A binder for this site has to cover greasy side chains while also satisfying the polar groups among them, since burying a hydroxyl or a backbone amide without a hydrogen-bond partner costs energy. The target is the PTS sugar transporter subunit IIB from Chloroflexota, and the site mixes valine, leucine and methionine with serine, threonine and glycine, mostly in helices and loops.

Target sequence: MTNRTLKILAVCGSGVVSSSMIVTQIKDILGAHNIKVQTFELMPQMVKSHLERNEADLVVATTKVPGDIDIPIINAVALLSGMGKEQFVEELVTTAKKILDEGNGG

The starting design is a 76-residue minibinder: PPGGPPTPDQIEAMRILMGLMKELREALPKNASLREADRIIRKYRRKLEKVPNNAGFMDLFDNVVELYFKERRLRQ

A model of the two together, with the target as the first chain:
Amino acid sequence: MTNRTLKILAVCGSGVVSSSMIVTQIKDILGAHNIKVQTFELMPQMVKSHLERNEADLVVATTKVPGDIDIPIINAVALLSGMGKEQFVEELVTTAKKILDEGNGG
Amino acid sequence: PPGGPPTPDQIEAMRILMGLMKELREALPKNASLREADRIIRKYRRKLEKVPNNAGFMDLFDNVVELYFKERRLRQ
């Protein structure tokens, strides 16, 4: 039984090139757990306005995201730097499963 | 996404950041002293400061440094 597609906002203030790098890895990590992902690449200052008009499940960011963001935000610098990748993978997978679990209620 | 191909300045800034990331990543398992970590960080900060229009890259720089010290603390 497949779960619904998880909607992730990928955020990097240094440019689209670095956010593209993290998107590929996020899809690979979650795909290994049979989690389908749709990603949207945004500049940090656009996240709050995006969420006013669109639903998303979590933010994965290499920079700080301004505003009060009500969904989880995961620091993705580990994917660029190679420091703390194991902890990032655990946090990403655990958070994704929790979100999908809460959507299923129970 | 804005803006076309990366400029030479953006390419240089990212090269500097990748160098910082590599040296800090290598410093973790060696238990580098705070003085050694500081020397690495200052070396790359000086390089990045010379690149025009570096503000977004400086944000990423600071996040890399913060991650390094978080990871260092977890190893203790």

Binder helices 1 and 3 face the target, with several side chains gathered around target Val77, Leu80 and Met83. Each mutant is made from the incumbent, the best design up to that point. All structures here, and all gains, losses and unchanged results, are estimated by computation rather than measured.

## Mutant 1

The mutations p.Leu67Trp and p.Tyr68Trp alter neighbours in binder helix 3. Leu67 rests against target Val77, Ala78 and Met83, and Tyr68 also touches Met83. Predicted affinity decreases sharply. No reliable bound arrangement emerges, perhaps because two indole rings crowd this surface, though neither can be blamed separately.

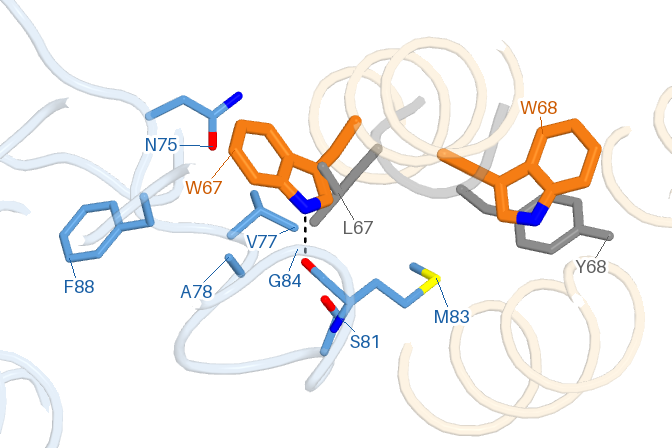
Binder mutations p.Leu67Trp and p.Tyr68Trp, with old side chains in gray, new ones in orange, and target residues including Val77, Ala78 and Met83 in blue. The close-ups each come from a single predicted structure, whose polar contacts are dashed; the text follows the consensus of the predictions, so the two can differ.

## Mutant 2

Here p.Arg25Tyr accompanies p.Leu67Arg. Binder Arg25, in helix 1, hydrogen-bonds to the backbone of target Ser81 and lies against Gly82 and Met83, while Leu67 covers the patch around target Val77. The predicted effect is strongly negative, and the binder's placement becomes uncertain. Losing the backbone bond and bringing a charge onto nonpolar surface could each contribute.

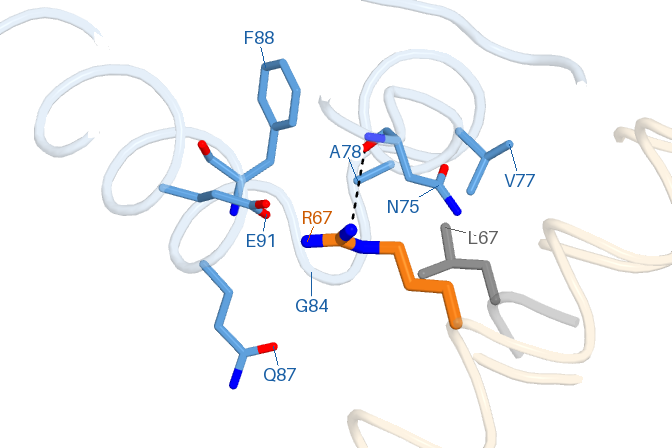
The p.Leu67Arg site beside target Val77, Ala78, Gln87 and Glu91.

## Mutant 3

Near the end of binder helix 3, p.Leu74Lys replaces a leucine that only grazes target Gln87. Predicted affinity increases, and this mutant becomes the incumbent. Lys74 hydrogen-bonds to Gln87, suggesting that a long side chain with a donor at its tip suits this polar edge. Subsequent mutants carry it.

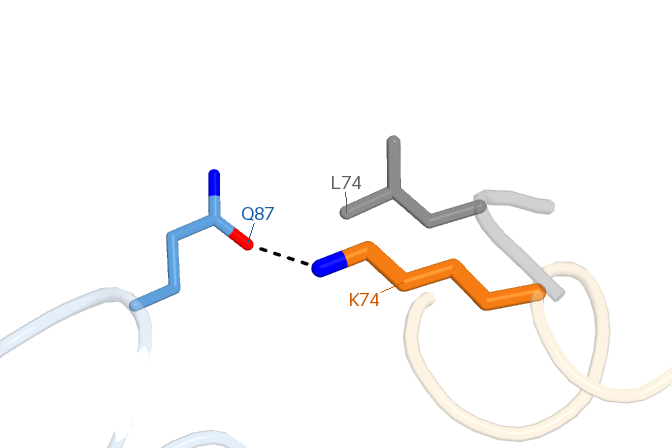
Binder mutation p.Leu74Lys with target Gln87.

## Mutant 4

In helix 3, p.Leu60Tyr changes a binder residue that touches target Leu80, and p.Tyr68Leu changes one that touches target Met83. A large decrease in predicted affinity follows. The complex cannot be modelled with confidence; plausibly the tyrosine is too bulky at position 60, or the leucine covers Met83 less well.

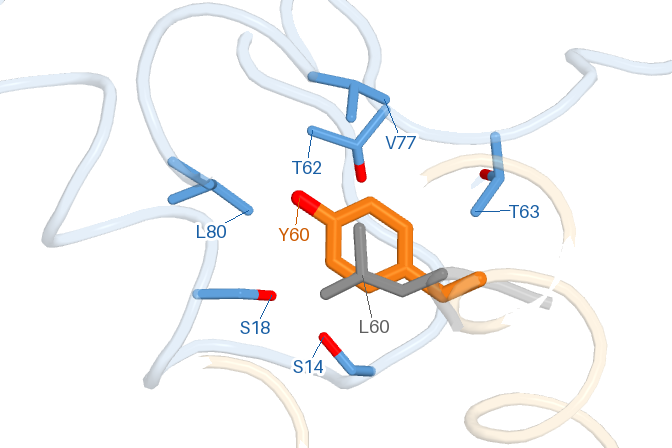
The p.Leu60Tyr side chain, laid onto the earlier design's pose, near target Thr62, Val77 and Leu80.

## Mutant 5

This mutant combines p.Phe57Lys and p.Glu71Asn, both in helix 3. Binder Phe57 leans on target Ser14, and Glu71 on target Met83 and Gly84. The predicted effect is negative and large, with no dependable binding position. Loss of the aromatic face at 57 or of reach at 71 may be responsible.

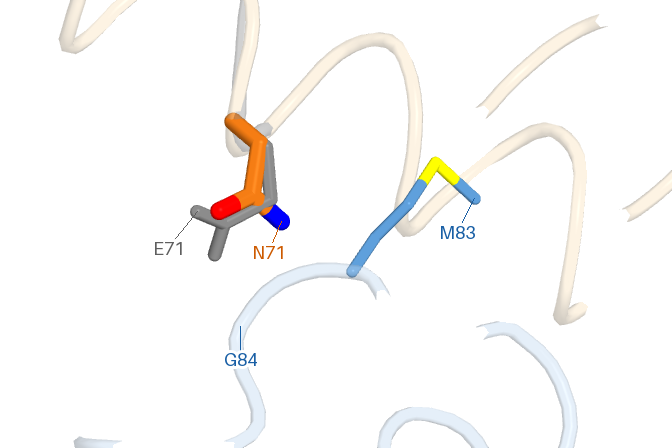
The p.Glu71Asn side chain, superposed on the earlier design's pose, with target Met83 and Gly84.

## Mutant 6

Adjacent helix 1 residues change in p.Leu24Tyr and p.Arg25Asn. Both originally touch target Met83, and Arg25 also bonds to the backbone of target Ser81. Predicted affinity decreases steeply. The new contacts are unresolved, but asparagine may be too short to reach that backbone, and tyrosine may crowd the loop.

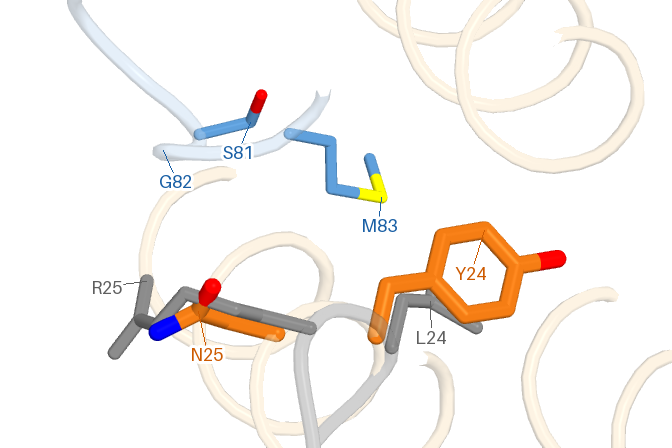
Mutations p.Leu24Tyr and p.Arg25Asn opposite target Ser81, Gly82 and Met83.

## Mutant 7

The single mutation p.Met21Leu affects a helix 1 side chain lying across target Leu80 and Ser81. Its predicted effect is strongly negative, and the binder no longer settles convincingly on the target. Both residues are hydrophobic, so shape probably matters: branched leucine lacks the reach and flexibility of methionine.

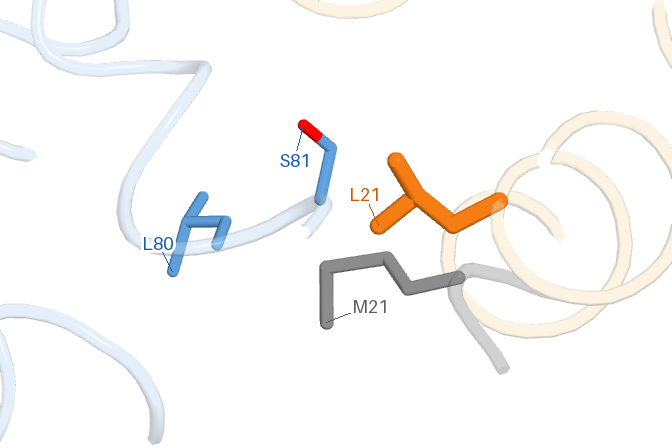
Binder mutation p.Met21Leu next to target Leu80 and Ser81.

## Mutant 8

With p.Leu60Phe, a ring replaces the binder leucine that meets target Leu80. Predicted affinity decreases greatly, leaving no trustworthy model of the complex. The likely reading is that an aromatic ring fits poorly here even without a hydroxyl, which also agrees with mutant 4.

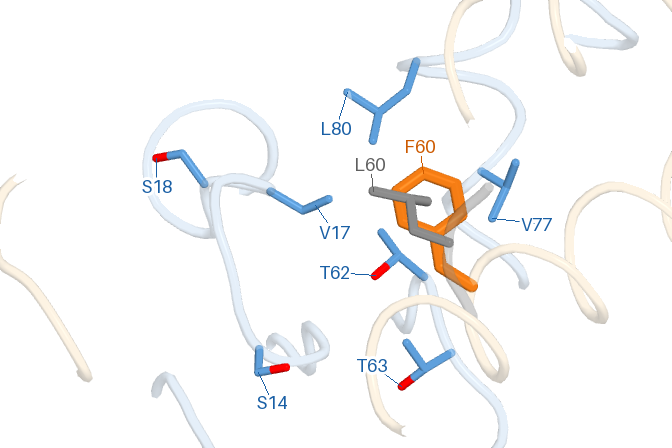
The p.Leu60Phe site among target Ser14, Thr62, Val77 and Leu80.

## Mutant 9

The mutations are p.Met14His and p.Phe57Tyr. In the incumbent, binder Met14 of helix 1 touches the target's Val17, Ser18 and Met21, and binder Phe57 touches target Ser14. The predicted effect is roughly neutral, so neither is kept. His14 has no consistent target contact, while Tyr57 stays against Ser14 and hydrogen-bonds to its backbone. A loss and a gain might cancel, or both might matter little.

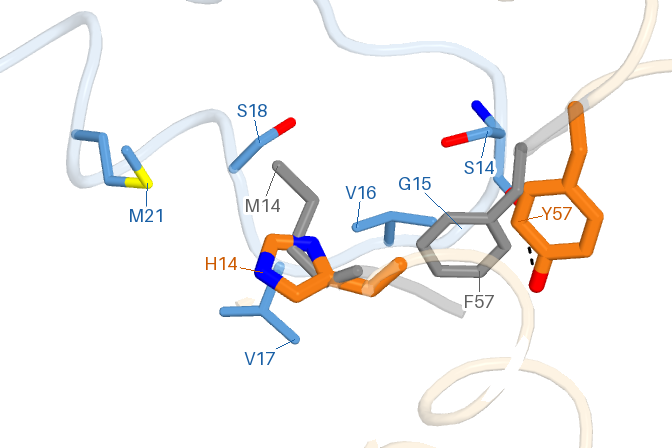
Mutations p.Met14His and p.Phe57Tyr with the target's Ser14, Val17, Ser18 and Met21.

## Mutant 10

Now p.Phe57Tyr appears alone, adding a hydroxyl to the ring beside target Ser14. Predicted affinity is essentially unchanged, and the incumbent stays. Tyr57 keeps the contact but shows no hydrogen bond this time. Either ring seems adequate, and comparison with mutant 9 suggests that binder Met14 contributes little.

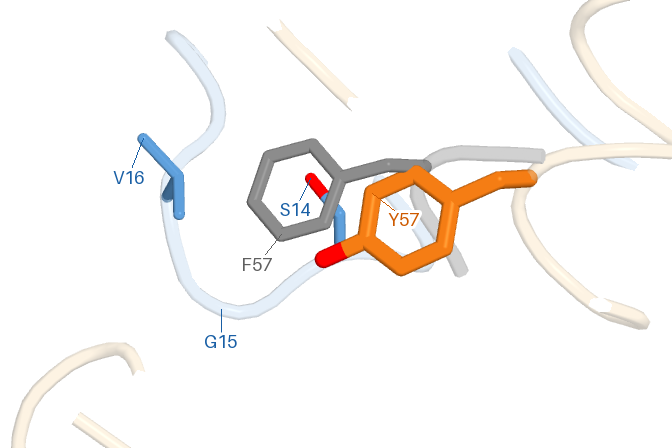
Binder mutation p.Phe57Tyr alongside target Ser14, Gly15 and Val16.

## Mutant 11

The pair p.Leu60Met and p.Leu67Glu replaces the binder leucines facing target Leu80 and the Val77, Ala78 and Met83 patch, respectively. There is a large decrease in predicted affinity. Met60 contacts target Cys12, Thr62 and Thr63 in place of Leu80, and Glu67 retains only Met83. Lost hydrophobic packing and a partly buried carboxylate are both plausible costs.

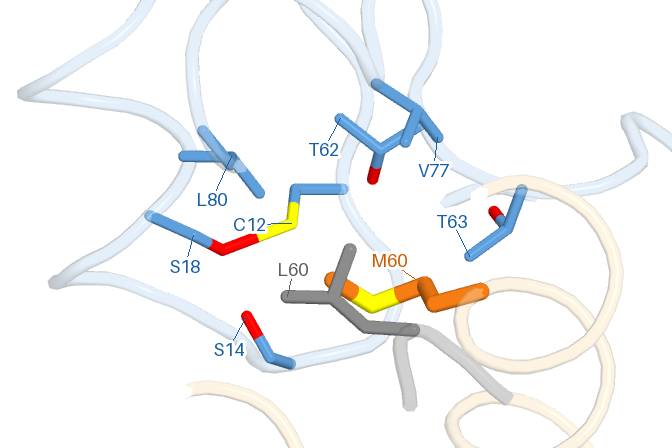
The p.Leu60Met site with target Cys12, Thr62, Thr63 and Leu80.

## Mutant 12

Here p.Pro6Val alters a binder loop residue touching target Val17, and p.Arg25Met replaces the arginine bonded to the backbone of target Ser81. The predicted effect is negative. Val6 makes no lasting contact, and Met25 still lies against target Gly82 and Met83 but cannot form the bond. These losses apparently outweigh a new hydrogen bond between binder Asp59 and target Thr63.

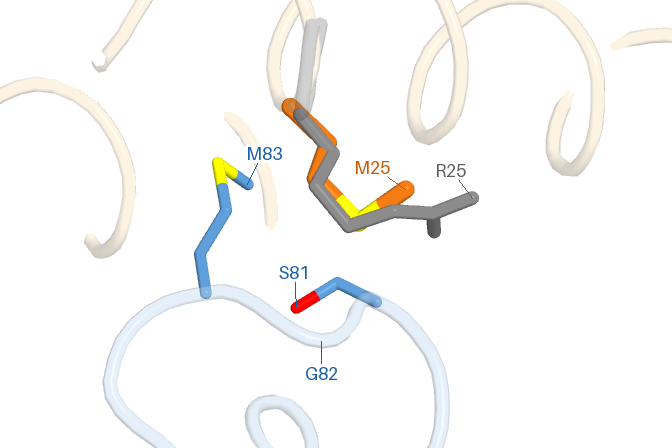
Binder mutation p.Arg25Met facing target Ser81, Gly82 and Met83.

## Mutant 13

On its own, p.Leu67Val shortens the binder side chain that spans target Val77, Ala78 and Met83. Predicted affinity decreases. Val67 reaches only Val77, although binder Asn63 gains a hydrogen bond to target Asn75. Position 67 probably needs enough length to engage the Met83 loop as well.

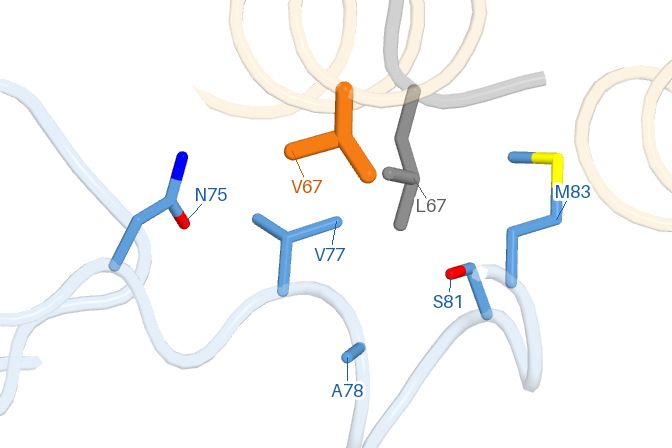
The p.Leu67Val site near target Asn75, Val77, Ala78 and Met83.

## Mutant 14

The mutations p.Leu28Ser in helix 1 and p.Leu67Tyr in helix 3 replace binder leucines that both contact target Met83. Together their predicted effect is severely negative, and no credible docking results. Serine may leave Met83 less covered, while tyrosine may crowd position 67, as suspected for tryptophan.

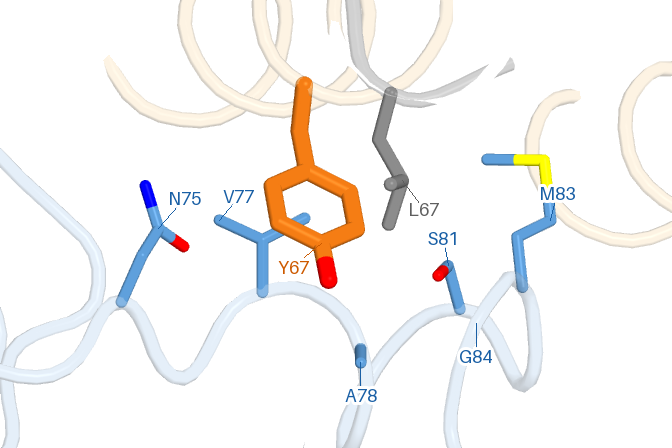
Binder mutation p.Leu67Tyr amid target Val77, Ala78, Ser81 and Met83.

## Mutant 15

In p.Val64Ala, the helix 3 residue resting on target Val77 loses two carbons. The result is a decrease in predicted affinity. Ala64 only brushes target Val77 and Met83, so valine likely fills space that alanine leaves open.

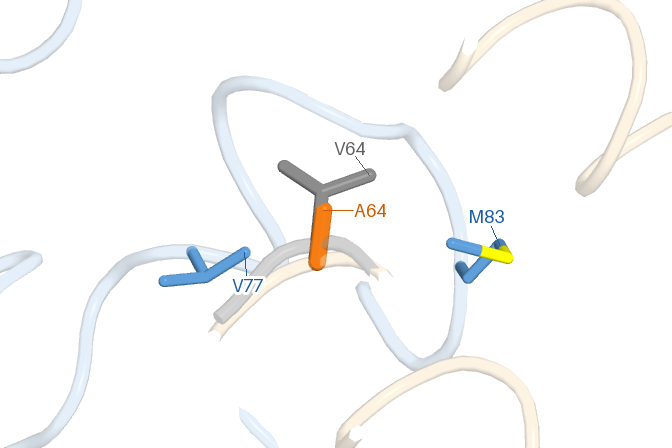
The p.Val64Ala site with target Val77 and Met83.

## Mutant 16

This mutant joins p.Pro6Leu, at the loop contact with target Val17, to p.Leu24Phe, at a helix 1 contact with target Met83. Predicted affinity decreases. Both new residues keep those partners, but binder Arg25 shifts its packing from target Met83 to Ser81. The phenylalanine may displace its neighbour, though the contacts do not clearly explain the result.

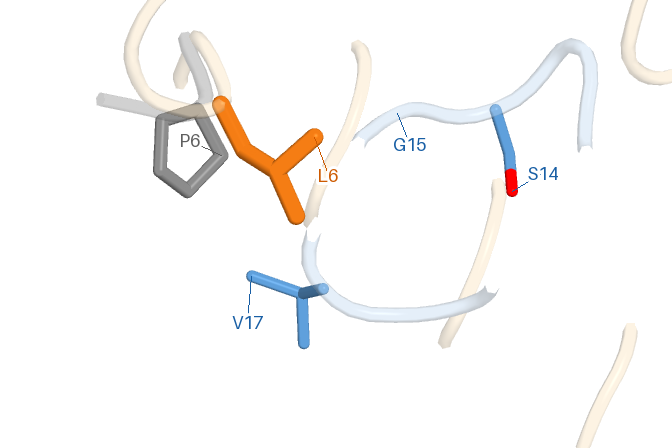
Mutation p.Pro6Leu near target Ser14, Gly15 and Val17, with the old binder laid onto the new pose.

## Mutant 17

Two amides enter helix 3 through p.Leu67Asn and p.Glu71Gln. Binder Leu67 touches target Val77, Ala78 and Met83, and Glu71 touches target Met83 and Gly84. Predicted affinity increases greatly, and both mutations pass into the new incumbent.

Asn67 stays against Val77 and Met83 while hydrogen-bonding to target Ser81 and the backbone of Met83. Gln71 keeps the glutamate's contacts without its charge, and binder Asn63 gains a bond to target Asn75. A compact, neutral amide at 67 probably satisfies polar groups that leucine can only cover, but neutralising position 71 may also help, and the two effects are not separated. The Asn75 bond is unlikely to suffice, since mutant 13 has it too.

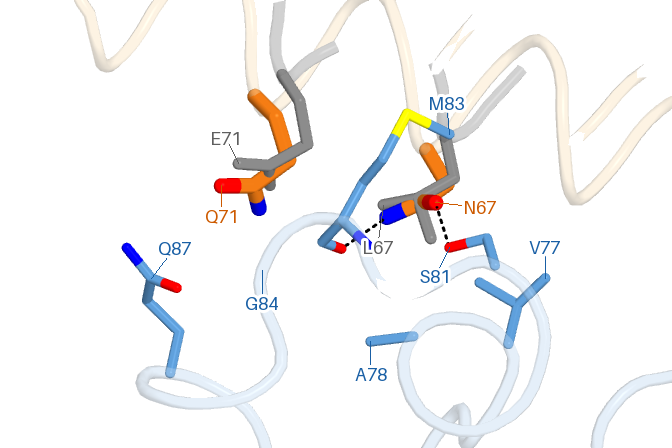
Mutations p.Leu67Asn and p.Glu71Gln beside target Val77, Ser81, Met83 and Gly84.

## Mutant 18

The mutations p.Met21Ser and p.Leu60Gly shrink the binder residues that meet target Leu80, the former also touching target Ser81. The predicted effect is strongly negative, and the incumbent stands. The binder cannot be placed reliably, likely because Leu80 loses its hydrophobic partners; glycine may also destabilise helix 3.

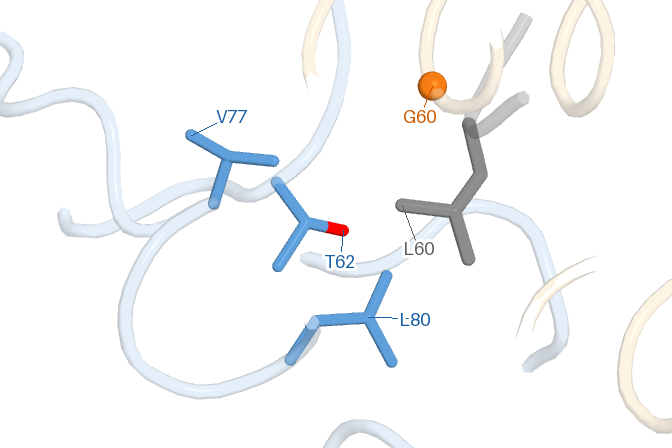
The p.Leu60Gly site with target Thr62, Val77 and Leu80.

## The final design

The best design overall is mutant 17, carrying p.Leu67Asn, p.Glu71Gln and p.Leu74Lys, with a large increase in predicted affinity over the start. Its interface is modelled with confidence.

Final sequence: PPGGPPTPDQIEAMRILMGLMKELREALPKNASLREADRIIRKYRRKLEKVPNNAGFMDLFDNVVENYFKQRRKRQ

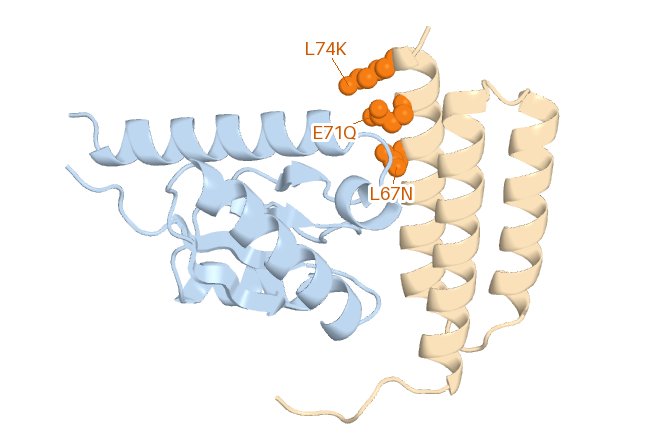
The whole final complex, with the target in pale blue, the binder in pale orange, and the side chains that differ from the start as orange spheres.

## What this target wants

The predictions favor closely fitted hydrophobic side chains around target Leu80 and Met83. Binder Met21 and Leu60 cover Leu80, and even another hydrophobic residue at either position can sharply reduce predicted affinity. Binder Leu24, Leu28 and Tyr68 surround Met83, and Arg25 reaches the neighbouring Ser81 backbone, although the evidence for these positions comes only from paired mutations.

Along helix 3, the predictions favor neutral amides where packing and hydrogen bonding meet: Asn63 toward target Thr62 and Asn75, and Asn67 together with Gln71 along target Ser81 to Gly84. Position 57 accepts phenylalanine or tyrosine. Valine is preferred to alanine at 64, and lysine to leucine at 74, though neither is among the main contacts of the final model.

The changes to avoid, on these predictions, are an aromatic ring at 60, leucine at 21 and valine at 67. Paired mutations also argue against bulky or charged residues at 67, replacing Arg25, and stripping away the side chains that cover target Leu80 and Met83.